Client: The target is flagellar protein FliT from an unclassified Mariprofundus: MKTSPDAVQDQISGCLKALDGLNRCIRGRNWAKLGERDRALNSAMNQLQISVEKLPNLDDNLISQLQSLNLQFRRTQRKLSSLIRAAESDIASLEKGMRKVAMIREALDG

The starting nanobody is: DVQLQASGGGSVQAGGSLRLSCVASQNISSFVYIGWYRQVPGSQRERVALISFFKITYAGSVEGRFTISRDNAKNSIYLQMNNLKPEDSAVYYCRARGRRDYWGQGTQVTVSS

The predicted pose of the binder on its target:
């Protein structure tokens, strides 16, 4: 029970840093680090949730910052979802092309 | 101050469905998180479902059977409960977090085998 408004404020800052890290990873198409950065963000958000639940009172400034953080989180998640869907579409197109190549090879062999 | 009014409880046979509703006295978009909890006599309240500021979570025992949702236009929070089991019998409470924690009065759910 040592949660304070200042501790929550620090955790919000940590979540914003984690969001920035994931956003840079998305912009850079850094597939290798996407998982790590997503896990870091979710871990920071989980800790913030726990601390907010323990804090008996939230002033309007903290509520506003939490709502802003939620909006930023949702924007980042939409960007990540779009990136993943675009990659899935590319994979599907390549698979279709590979099927066409296989059919051509079959026809040539016969 | 914020008032939450839970309703929709009742008695059903195992395998049945119920939909719980919770109406808030203020705009539910202003809450940091909202959820449903349940309690049987002699036990502590347990979290059933939560819409936090980044994800929706469920207790393992209800995952796949229960769905939490919200309707901002109606200032309402819902819990759709499908494939109910006798162990789901409890008083169900809605919870919302604004400046403080706010709790509804509870609604009884009873599932007969």
């Amino acid at each position: 029970m040592k949660t304070s408004p200042d501790a929550v404020q620090d955790q919000i800052s940590g979540c914003l840093k984690a969001l920035d890290g994931l956003n840079r990873c998305i912009r850079g198409r850094n597939w290798a680090k996407l998982g790590e950065r997503d896990r870091a963000l979710n871990s920071a958000m989980n800790q913030l949730q726990i601390s907010v639940e323990k804090l008996p009172n939230l002033d309007d400034n903290l509520i506003s910052q939490l709502q802003s953080l939620n909006l930023q989180f949702r924007r980042t998640q939409r960007k990540l979802s779009s990136l993943i869907r675009a990659a899935e579409s590319d994979i599907a197109s390549l698979e279709k092309g590979m099927r066409k190549v296989a059919m051509i090879r079959e026809a040539l062999d016969g | 101050d914020v008032q939450l009014q839970a309703s929709g409880g009742g008695s059903v046979q195992a395998g049945g469905s119920l939909r719980l509703s919770c109406v808030a006295s203020q705009n539910i978009s202003s809450f940091v998180y909202i959820g449903w909890y349940r309690q049987v006599p002699g036990s502590q309240r347990e979290r059933v479902a939560l819409i936090s500021f980044f994800k929706i979570t469920y207790a393992g025992s209800v995952e796949g059977r229960f769905t939490i949702s919200r309707d901002n236009a109606k200032n309402s929070i819902y819990l759709q409960m499908n494939n109910l089991k006798p162990e789901d019998s409890a008083v169900y409470y809605c919870r919302a977090r604004g400046r403080r924690d706010y709790w509804g009065q509870g609604t009884q759910v009873t599932v007969s085998s």

Consultant: Every structure and effect described here comes from a computed prediction of the interface, not from measurement.

Client: Numbering each chain sequentially, the first binder mutation is p.Tyr33Asn in CDR1. The tyrosine rests against target Glu53. What happens?

Consultant: Predicted binding is weaker, so the starting design remains our reference. Asn33 hydrogen-bonds to Glu53, and binder Arg95 gains a salt bridge to the same residue. These polar contacts apparently fail to replace the ring's packing.

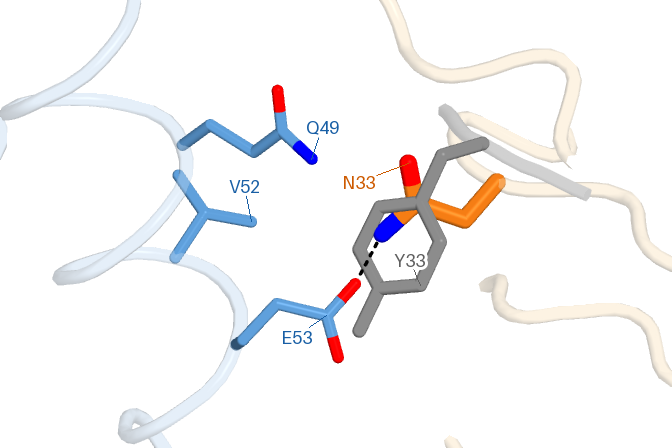
The p.Tyr33Asn site, with the old side chain gray, the new one orange, and target Gln49, Val52 and Glu53 blue. Each close-up shows one of several predicted models, with close polar atoms joined by dashes; the discussion ignores those that don't recur across predictions.

Client: What about p.Val32Thr with p.Arg100Leu? Val32 in CDR1 sits against target Ile63 and Leu66, while Arg100 in CDR3 grazes target Pro56 and Asn57.

Consultant: The pair is expected to hurt badly. Thr32 only brushes target Leu58, Ile63 and Leu66, and Leu100 skims Asn57. A hydroxyl probably suits that hydrophobic patch poorly, though either mutation could be responsible.

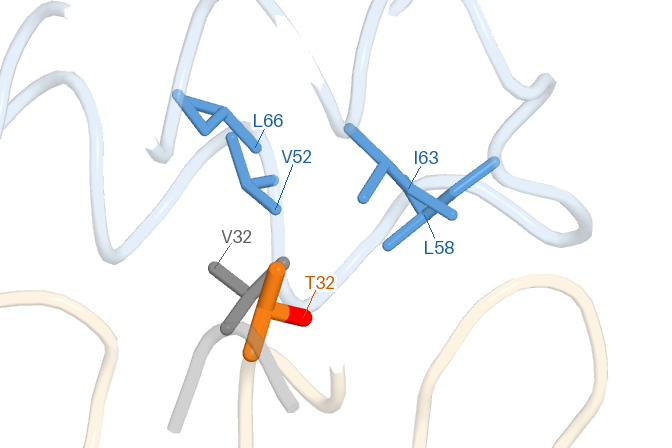
The p.Val32Thr site beside target Val52, Leu58, Ile63 and Leu66.

Client: And p.Gly98Pro in CDR3, where glycine lightly touches target Leu58 and Ile63?

Consultant: This mutant is less likely to bind, by the model. Proline keeps those faint contacts, but packing is lost between binder Val32 and target Ile63, and between binder Phe53 and target Gln49. Its rigid backbone may shift how the loops sit.

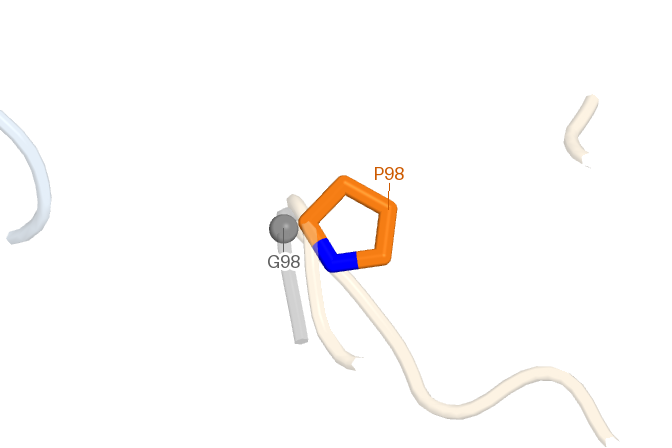
Close-up of p.Gly98Pro in the binder.

Client: How does p.Arg95Lys fare? This CDR3 arginine just reaches target Glu53.

Consultant: It is expected to help, and the mutant becomes the reference. Lys95 has no lasting contact with the target, so the contacts don't explain the gain.

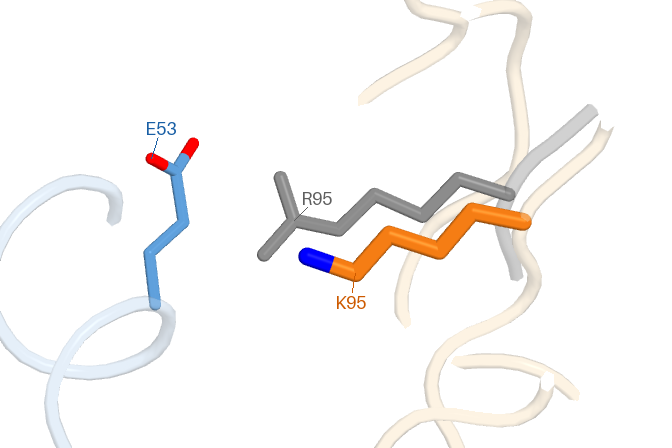
The p.Arg95Lys site with target Glu53.

Client: Next is p.Phe54Leu in CDR2. The ring lies against target Met45, Asn46 and Phe73.

Consultant: Predicted binding is much weaker. Leu54 gains a backbone hydrogen bond to target Arg74, but retains only Met45 as a packing partner. This stretch of helix seems to need the broad face of an aromatic ring.

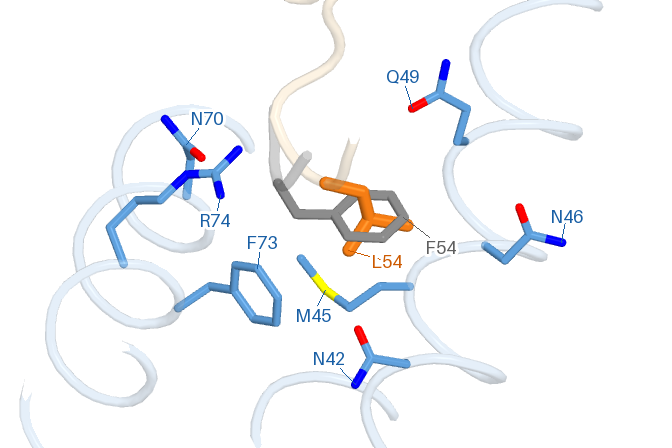
The p.Phe54Leu site among target Met45, Asn46, Phe73 and Arg74.

Client: What of p.Ser30Thr with p.Ile34Met, both in CDR1? Ser30 makes a backbone hydrogen bond to target Gln67, and Ile34 has no stable target contact.

Consultant: Together they are predicted to be damaging. Thr30 keeps the bond and Met34 stays off the target, but binder Phe53 trades packing against target Met45 and Leu48 for Leu66. The cost may come from this indirect shift.

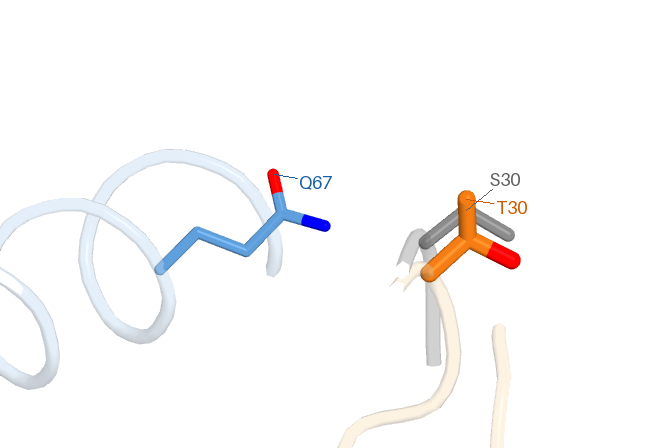
The p.Ser30Thr site of the double mutant, with target Gln67.

Client: And p.Ser30Thr alone, at that same Gln67 contact?

Consultant: Predicted binding is about the same, and the reference keeps serine. The backbone bond persists, and binder Arg97 adds a hydrogen bond to the backbone of target Pro56. This points to Met34, alone or in combination, as the previous mutant's problem.

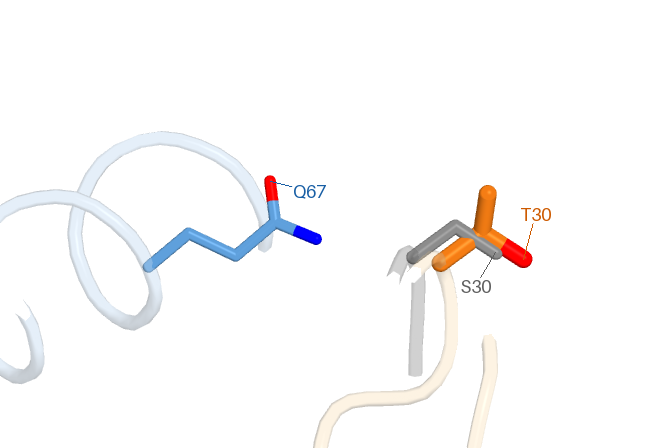
The single mutation p.Ser30Thr beside target Gln67.

Client: Suppose p.Ser30Ala comes with p.Leu50Ile. Ser30 bonds to target Gln67, while Leu50 in CDR2 skims target Gln49 and Glu53.

Consultant: That combination is expected to hurt. Ala30 loses the hydrogen bond and only grazes target Ile63 and Gln67, while Ile50 makes no consistent contact. The missing bond may matter, but the two effects can't be separated.

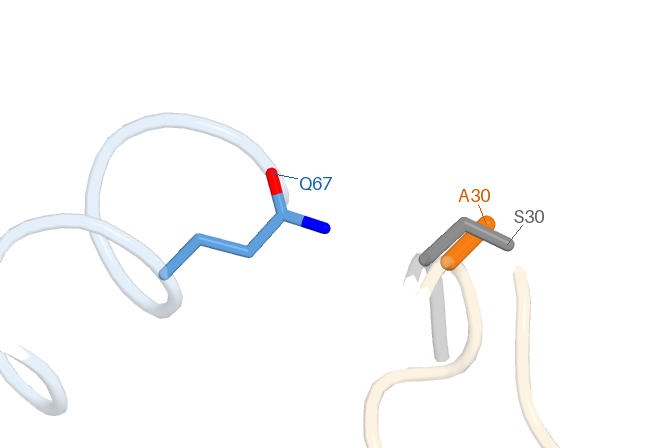
The p.Ser30Ala site near target Gln67.

Client: What about p.Phe53Ile with p.Phe54Tyr? Phe53 lies against target Met45, Leu48, Gln49 and Asn70, and Phe54 against Met45, Asn46 and Phe73.

Consultant: Predicted binding is stronger, and both join Lys95 in the reference. Ile53 still packs against Met45, Leu48 and Gln49, and makes backbone hydrogen bonds to Gln49 and Asn70. Tyr54 keeps the ring's partners, reaches target Asn42 and hydrogen-bonds to Asn46. The pair plausibly works by adding polar bonds while preserving hydrophobic cover, though neither mutation can take sole credit.

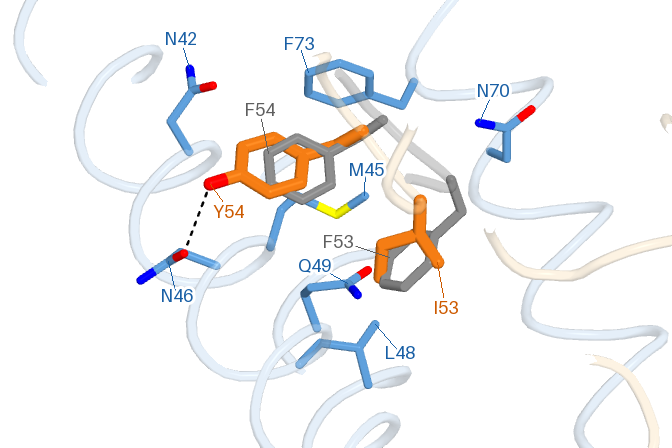
Mutations p.Phe53Ile and p.Phe54Tyr among target Asn42, Met45, Asn46, Leu48, Gln49, Asn70 and Phe73.

Client: Then p.Tyr33Phe with p.Tyr54Phe? Tyr33 now rests on target Val52 and Glu53, and Tyr54 has the contacts you just described.

Consultant: Removing both hydroxyls is predicted to be damaging. Phe33 packs against target Gln49 and Glu53, leaving Val52, and Phe54 loses the Asn46 hydrogen bond and the Asn42 contact. At least one hydroxyl seems useful.

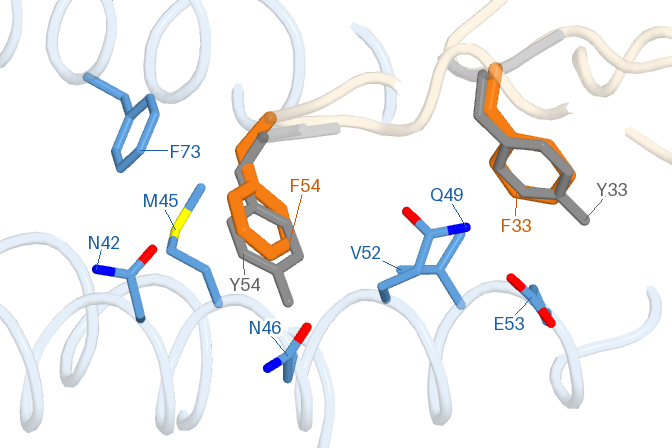
Mutations p.Tyr33Phe and p.Tyr54Phe with target Asn42, Asn46, Gln49, Val52 and Glu53.

Client: Consider p.Ser30Arg with p.Arg99His. Ser30 has its bond to target Gln67. Arg99 in CDR3 bonds backbone to backbone with target Leu58, forms a salt bridge with Asp60 and leans on Ile63.

Consultant: The pair is predicted to be tolerated, with no real gain, so the reference stands. Both backbone bonds survive, and His99 hydrogen-bonds to Asp60 while packing against target Asp59 and Ile63. Backbone bonds can outlast a side-chain swap, which may explain the tolerance.

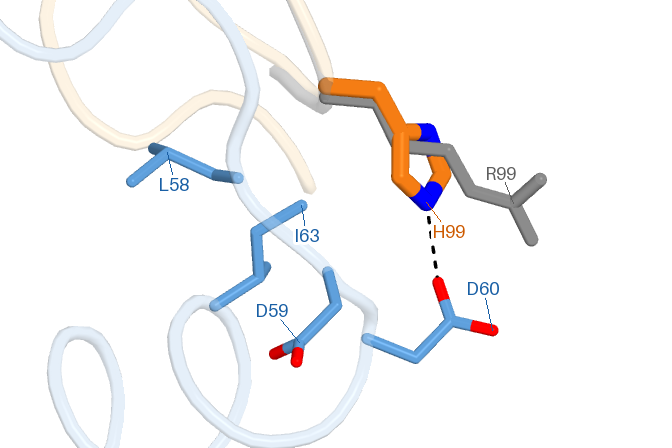
The p.Arg99His site with target Leu58, Asp59, Asp60 and Ile63.

Client: How about p.Ile53Leu with p.Gly98Ala? Ile53 covers target Met45, Leu48 and Gln49, and Gly98 grazes target Leu58 and Ile63.

Consultant: Predicted binding hardly changes, and neither is kept. Leu53 exchanges Met45 for target Leu66 and retains the backbone bonds to Gln49 and Asn70, while Ala98 touches as lightly as glycine. Either aliphatic side chain appears to fit position 53.

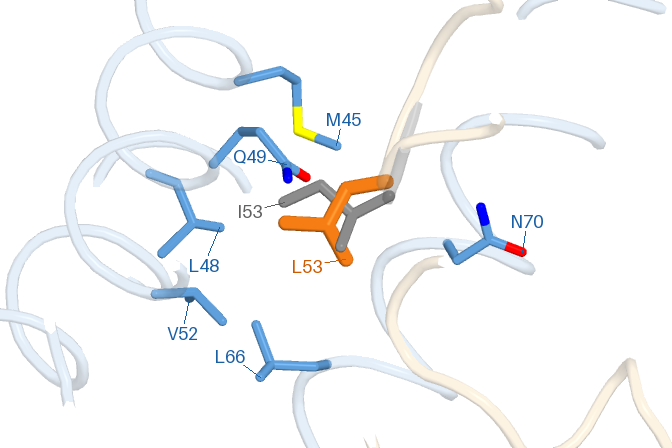
The p.Ile53Leu site among target Met45, Leu48, Gln49, Leu66 and Asn70.

Client: What does p.Arg97Val do? This CDR3 arginine hydrogen-bonds to the backbone of target Val52 and Leu55 and lies against Leu58.

Consultant: The mutant is far less likely to bind, by the model, and its placement on the target is too uncertain to describe contacts. Arginine probably anchors the binder at backbone carbonyls where the target's helix gives way to a loop. Valine's short side chain cannot donate such bonds.

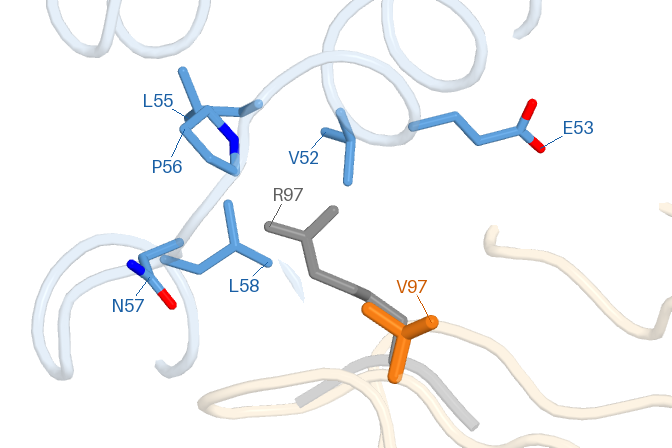
The p.Arg97Val site with target Val52, Leu55 and Leu58.

Client: And p.Tyr54Pro, replacing the ring that meets target Asn42, Met45, Asn46 and Phe73?

Consultant: It is expected to hurt. Pro54 retains only Met45 and Phe73, and binder Ile53 loses its backbone bond to target Asn70. Proline likely covers too little surface and may also distort the neighboring backbone.

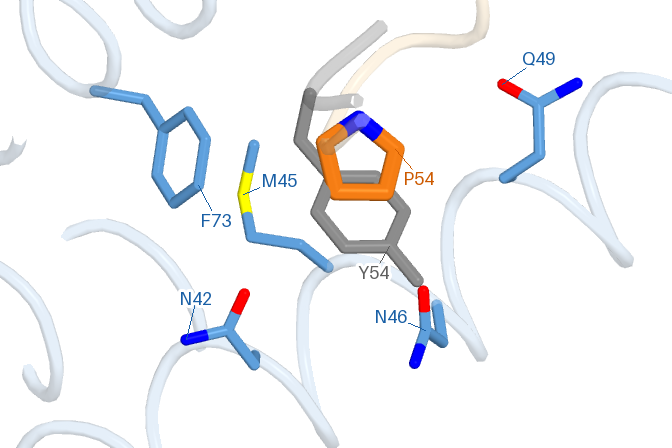
The p.Tyr54Pro site beside target Asn42, Met45, Asn46 and Phe73.

Client: Next come p.Phe31Ser and p.Arg97Lys. Phe31 in CDR1 brushes target Gln67, and Arg97 holds target Val52, Leu55 and Leu58.

Consultant: Predicted binding is far weaker. Yet Lys97 keeps both bonds to the target backbone and the Leu58 packing, and Ser31 still brushes Gln67. Binder Tyr54 loses target Asn42, but the contacts hardly explain so large a drop. Lysine may imitate arginine's bonding geometry poorly, or Phe31 may support its own loop.

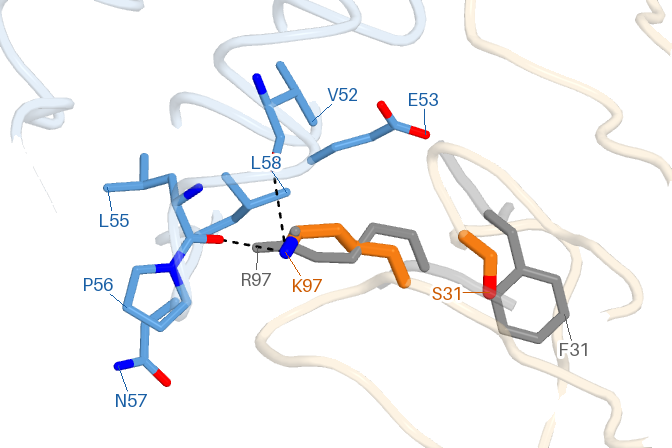
Mutations p.Arg97Lys and p.Phe31Ser, with target Val52, Leu55 and Leu58.

Client: What about p.Tyr54Phe with p.Arg97Met? Tyr54 hydrogen-bonds to target Asn46, and Arg97 to the target backbone at Val52 and Leu55.

Consultant: This is predicted to be severely damaging, and no reliable bound arrangement emerges. Neither new side chain can donate those bonds. The resemblance to p.Arg97Val suggests that losing arginine is the main cause.

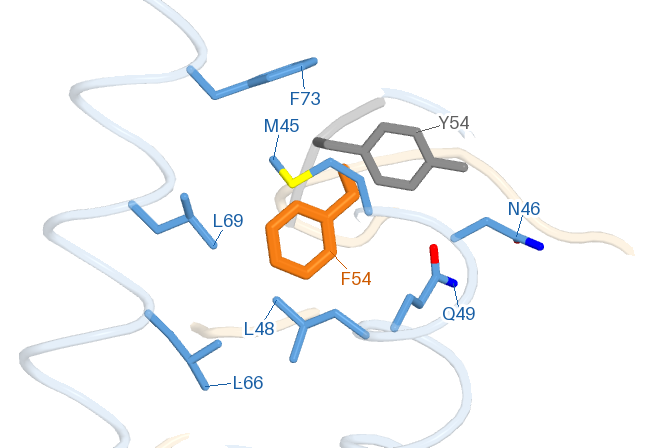
The p.Tyr54Phe site with target Met45, Asn46, Gln49 and Phe73.

Client: And p.Tyr33Phe with p.Arg97His? Tyr33 sits on target Val52 and Glu53, and Arg97 bonds to target Val52 and Leu55.

Consultant: By the model, binding is much less likely. Phe33 keeps its packing and adds target Gln49. His97 retains Leu55 and Leu58 but loses the Val52 bond, and binder Ser30, Val32 and Tyr54 also lose contacts. Histidine may be too short to bridge the site, although Phe33 could share the blame.

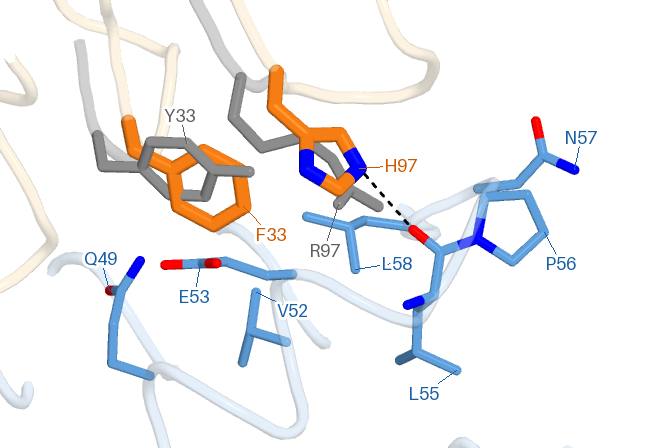
Mutations p.Arg97His and p.Tyr33Phe near target Gln49, Val52, Glu53, Leu55 and Leu58.

Client: How does p.Gly98Ala do alone, given glycine's light touch on target Leu58 and Ile63?

Consultant: It is predicted to be tolerated without benefit, so the reference keeps glycine. Ala98 makes the same faint contacts, and binder Arg70 comes near the like-charged target Arg74 at no evident cost. A methyl group seems to fit where proline's constraint does not.

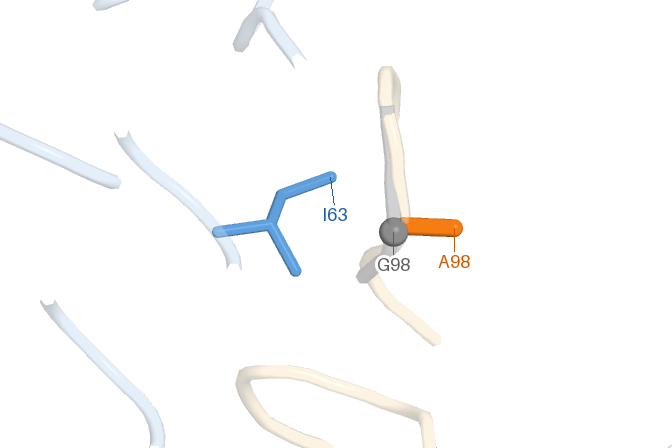
The p.Gly98Ala site beside target Ile63.

Client: What about p.Leu50Tyr with p.Arg99Lys? Leu50 skims target Gln49 and Glu53, and Arg99 engages target Leu58, Asp60 and Ile63.

Consultant: Predicted binding is weaker. Tyr50 hydrogen-bonds to Gln49 and Glu53, while Lys99 keeps the backbone bond and salt bridge but loses the Ile63 packing. Binder Ser30 also loses its bond to target Gln67, and binder Tyr54 its contact with target Asn42. The bulkier tyrosine may nudge the binder aside, or the lost packing may matter.

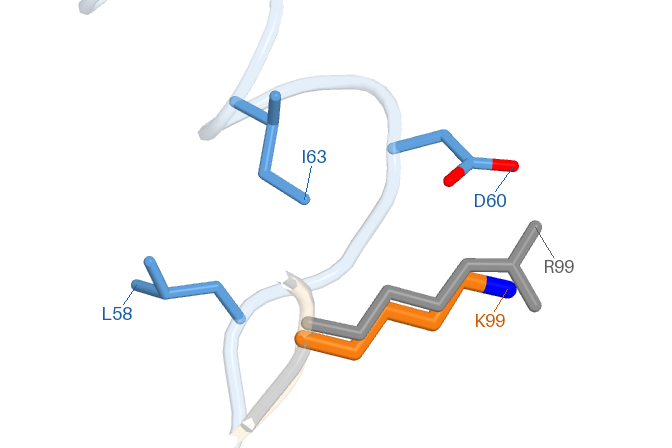
The p.Arg99Lys site with target Leu58, Asp60 and Ile63.

Client: Which design comes out best overall?

Consultant: The one carrying p.Arg95Lys, p.Phe53Ile and p.Phe54Tyr. Its predicted binding is much stronger than the starting design's, and its interface is modelled with confidence.

Its sequence is: DVQLQASGGGSVQAGGSLRLSCVASQNISSFVYIGWYRQVPGSQRERVALISIYKITYAGSVEGRFTISRDNAKNSIYLQMNNLKPEDSAVYYCKARGRRDYWGQGTQVTVSS

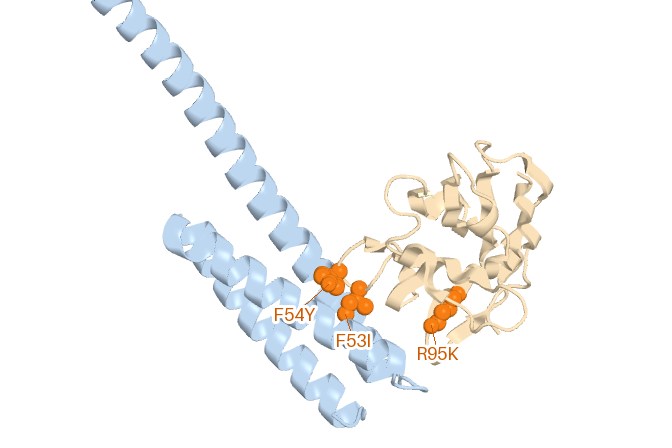
The whole final complex, with the target pale blue, the binder pale orange and the mutated side chains as orange spheres.

Client: So what does this target want from a binder?

Consultant: The predictions favor arginine at binder position 97, bonding to the backbone of target Val52 and Leu55. Every mutant replacing it has much weaker predicted binding, though only valine appears alone. In CDR2, they favor isoleucine or leucine at 53 against target Leu48 and Gln49, alongside tyrosine at 54, whose ring covers target Met45 and Phe73 while it bonds to Asn46.

In CDR1, they favor Val32 on the hydrophobic patch of target Ile63 and Leu66, and Tyr33 over target Val52 and Glu53. That glutamate also forms a salt bridge with binder framework Arg47. Lysine is preferred to arginine at binder position 95, for no visible reason. Positions 30 and 99 allow some variety, with the tolerated mutants keeping both backbone bonds and the packing against target Ile63, and 98 accepts glycine or alanine.

The predictions argue against proline at 54 or 98, removing the rings at 33 or 54 and, less certainly, a polar residue at 32 or methionine at 34. New hydrogen bonds look advantageous only when the existing packing largely survives.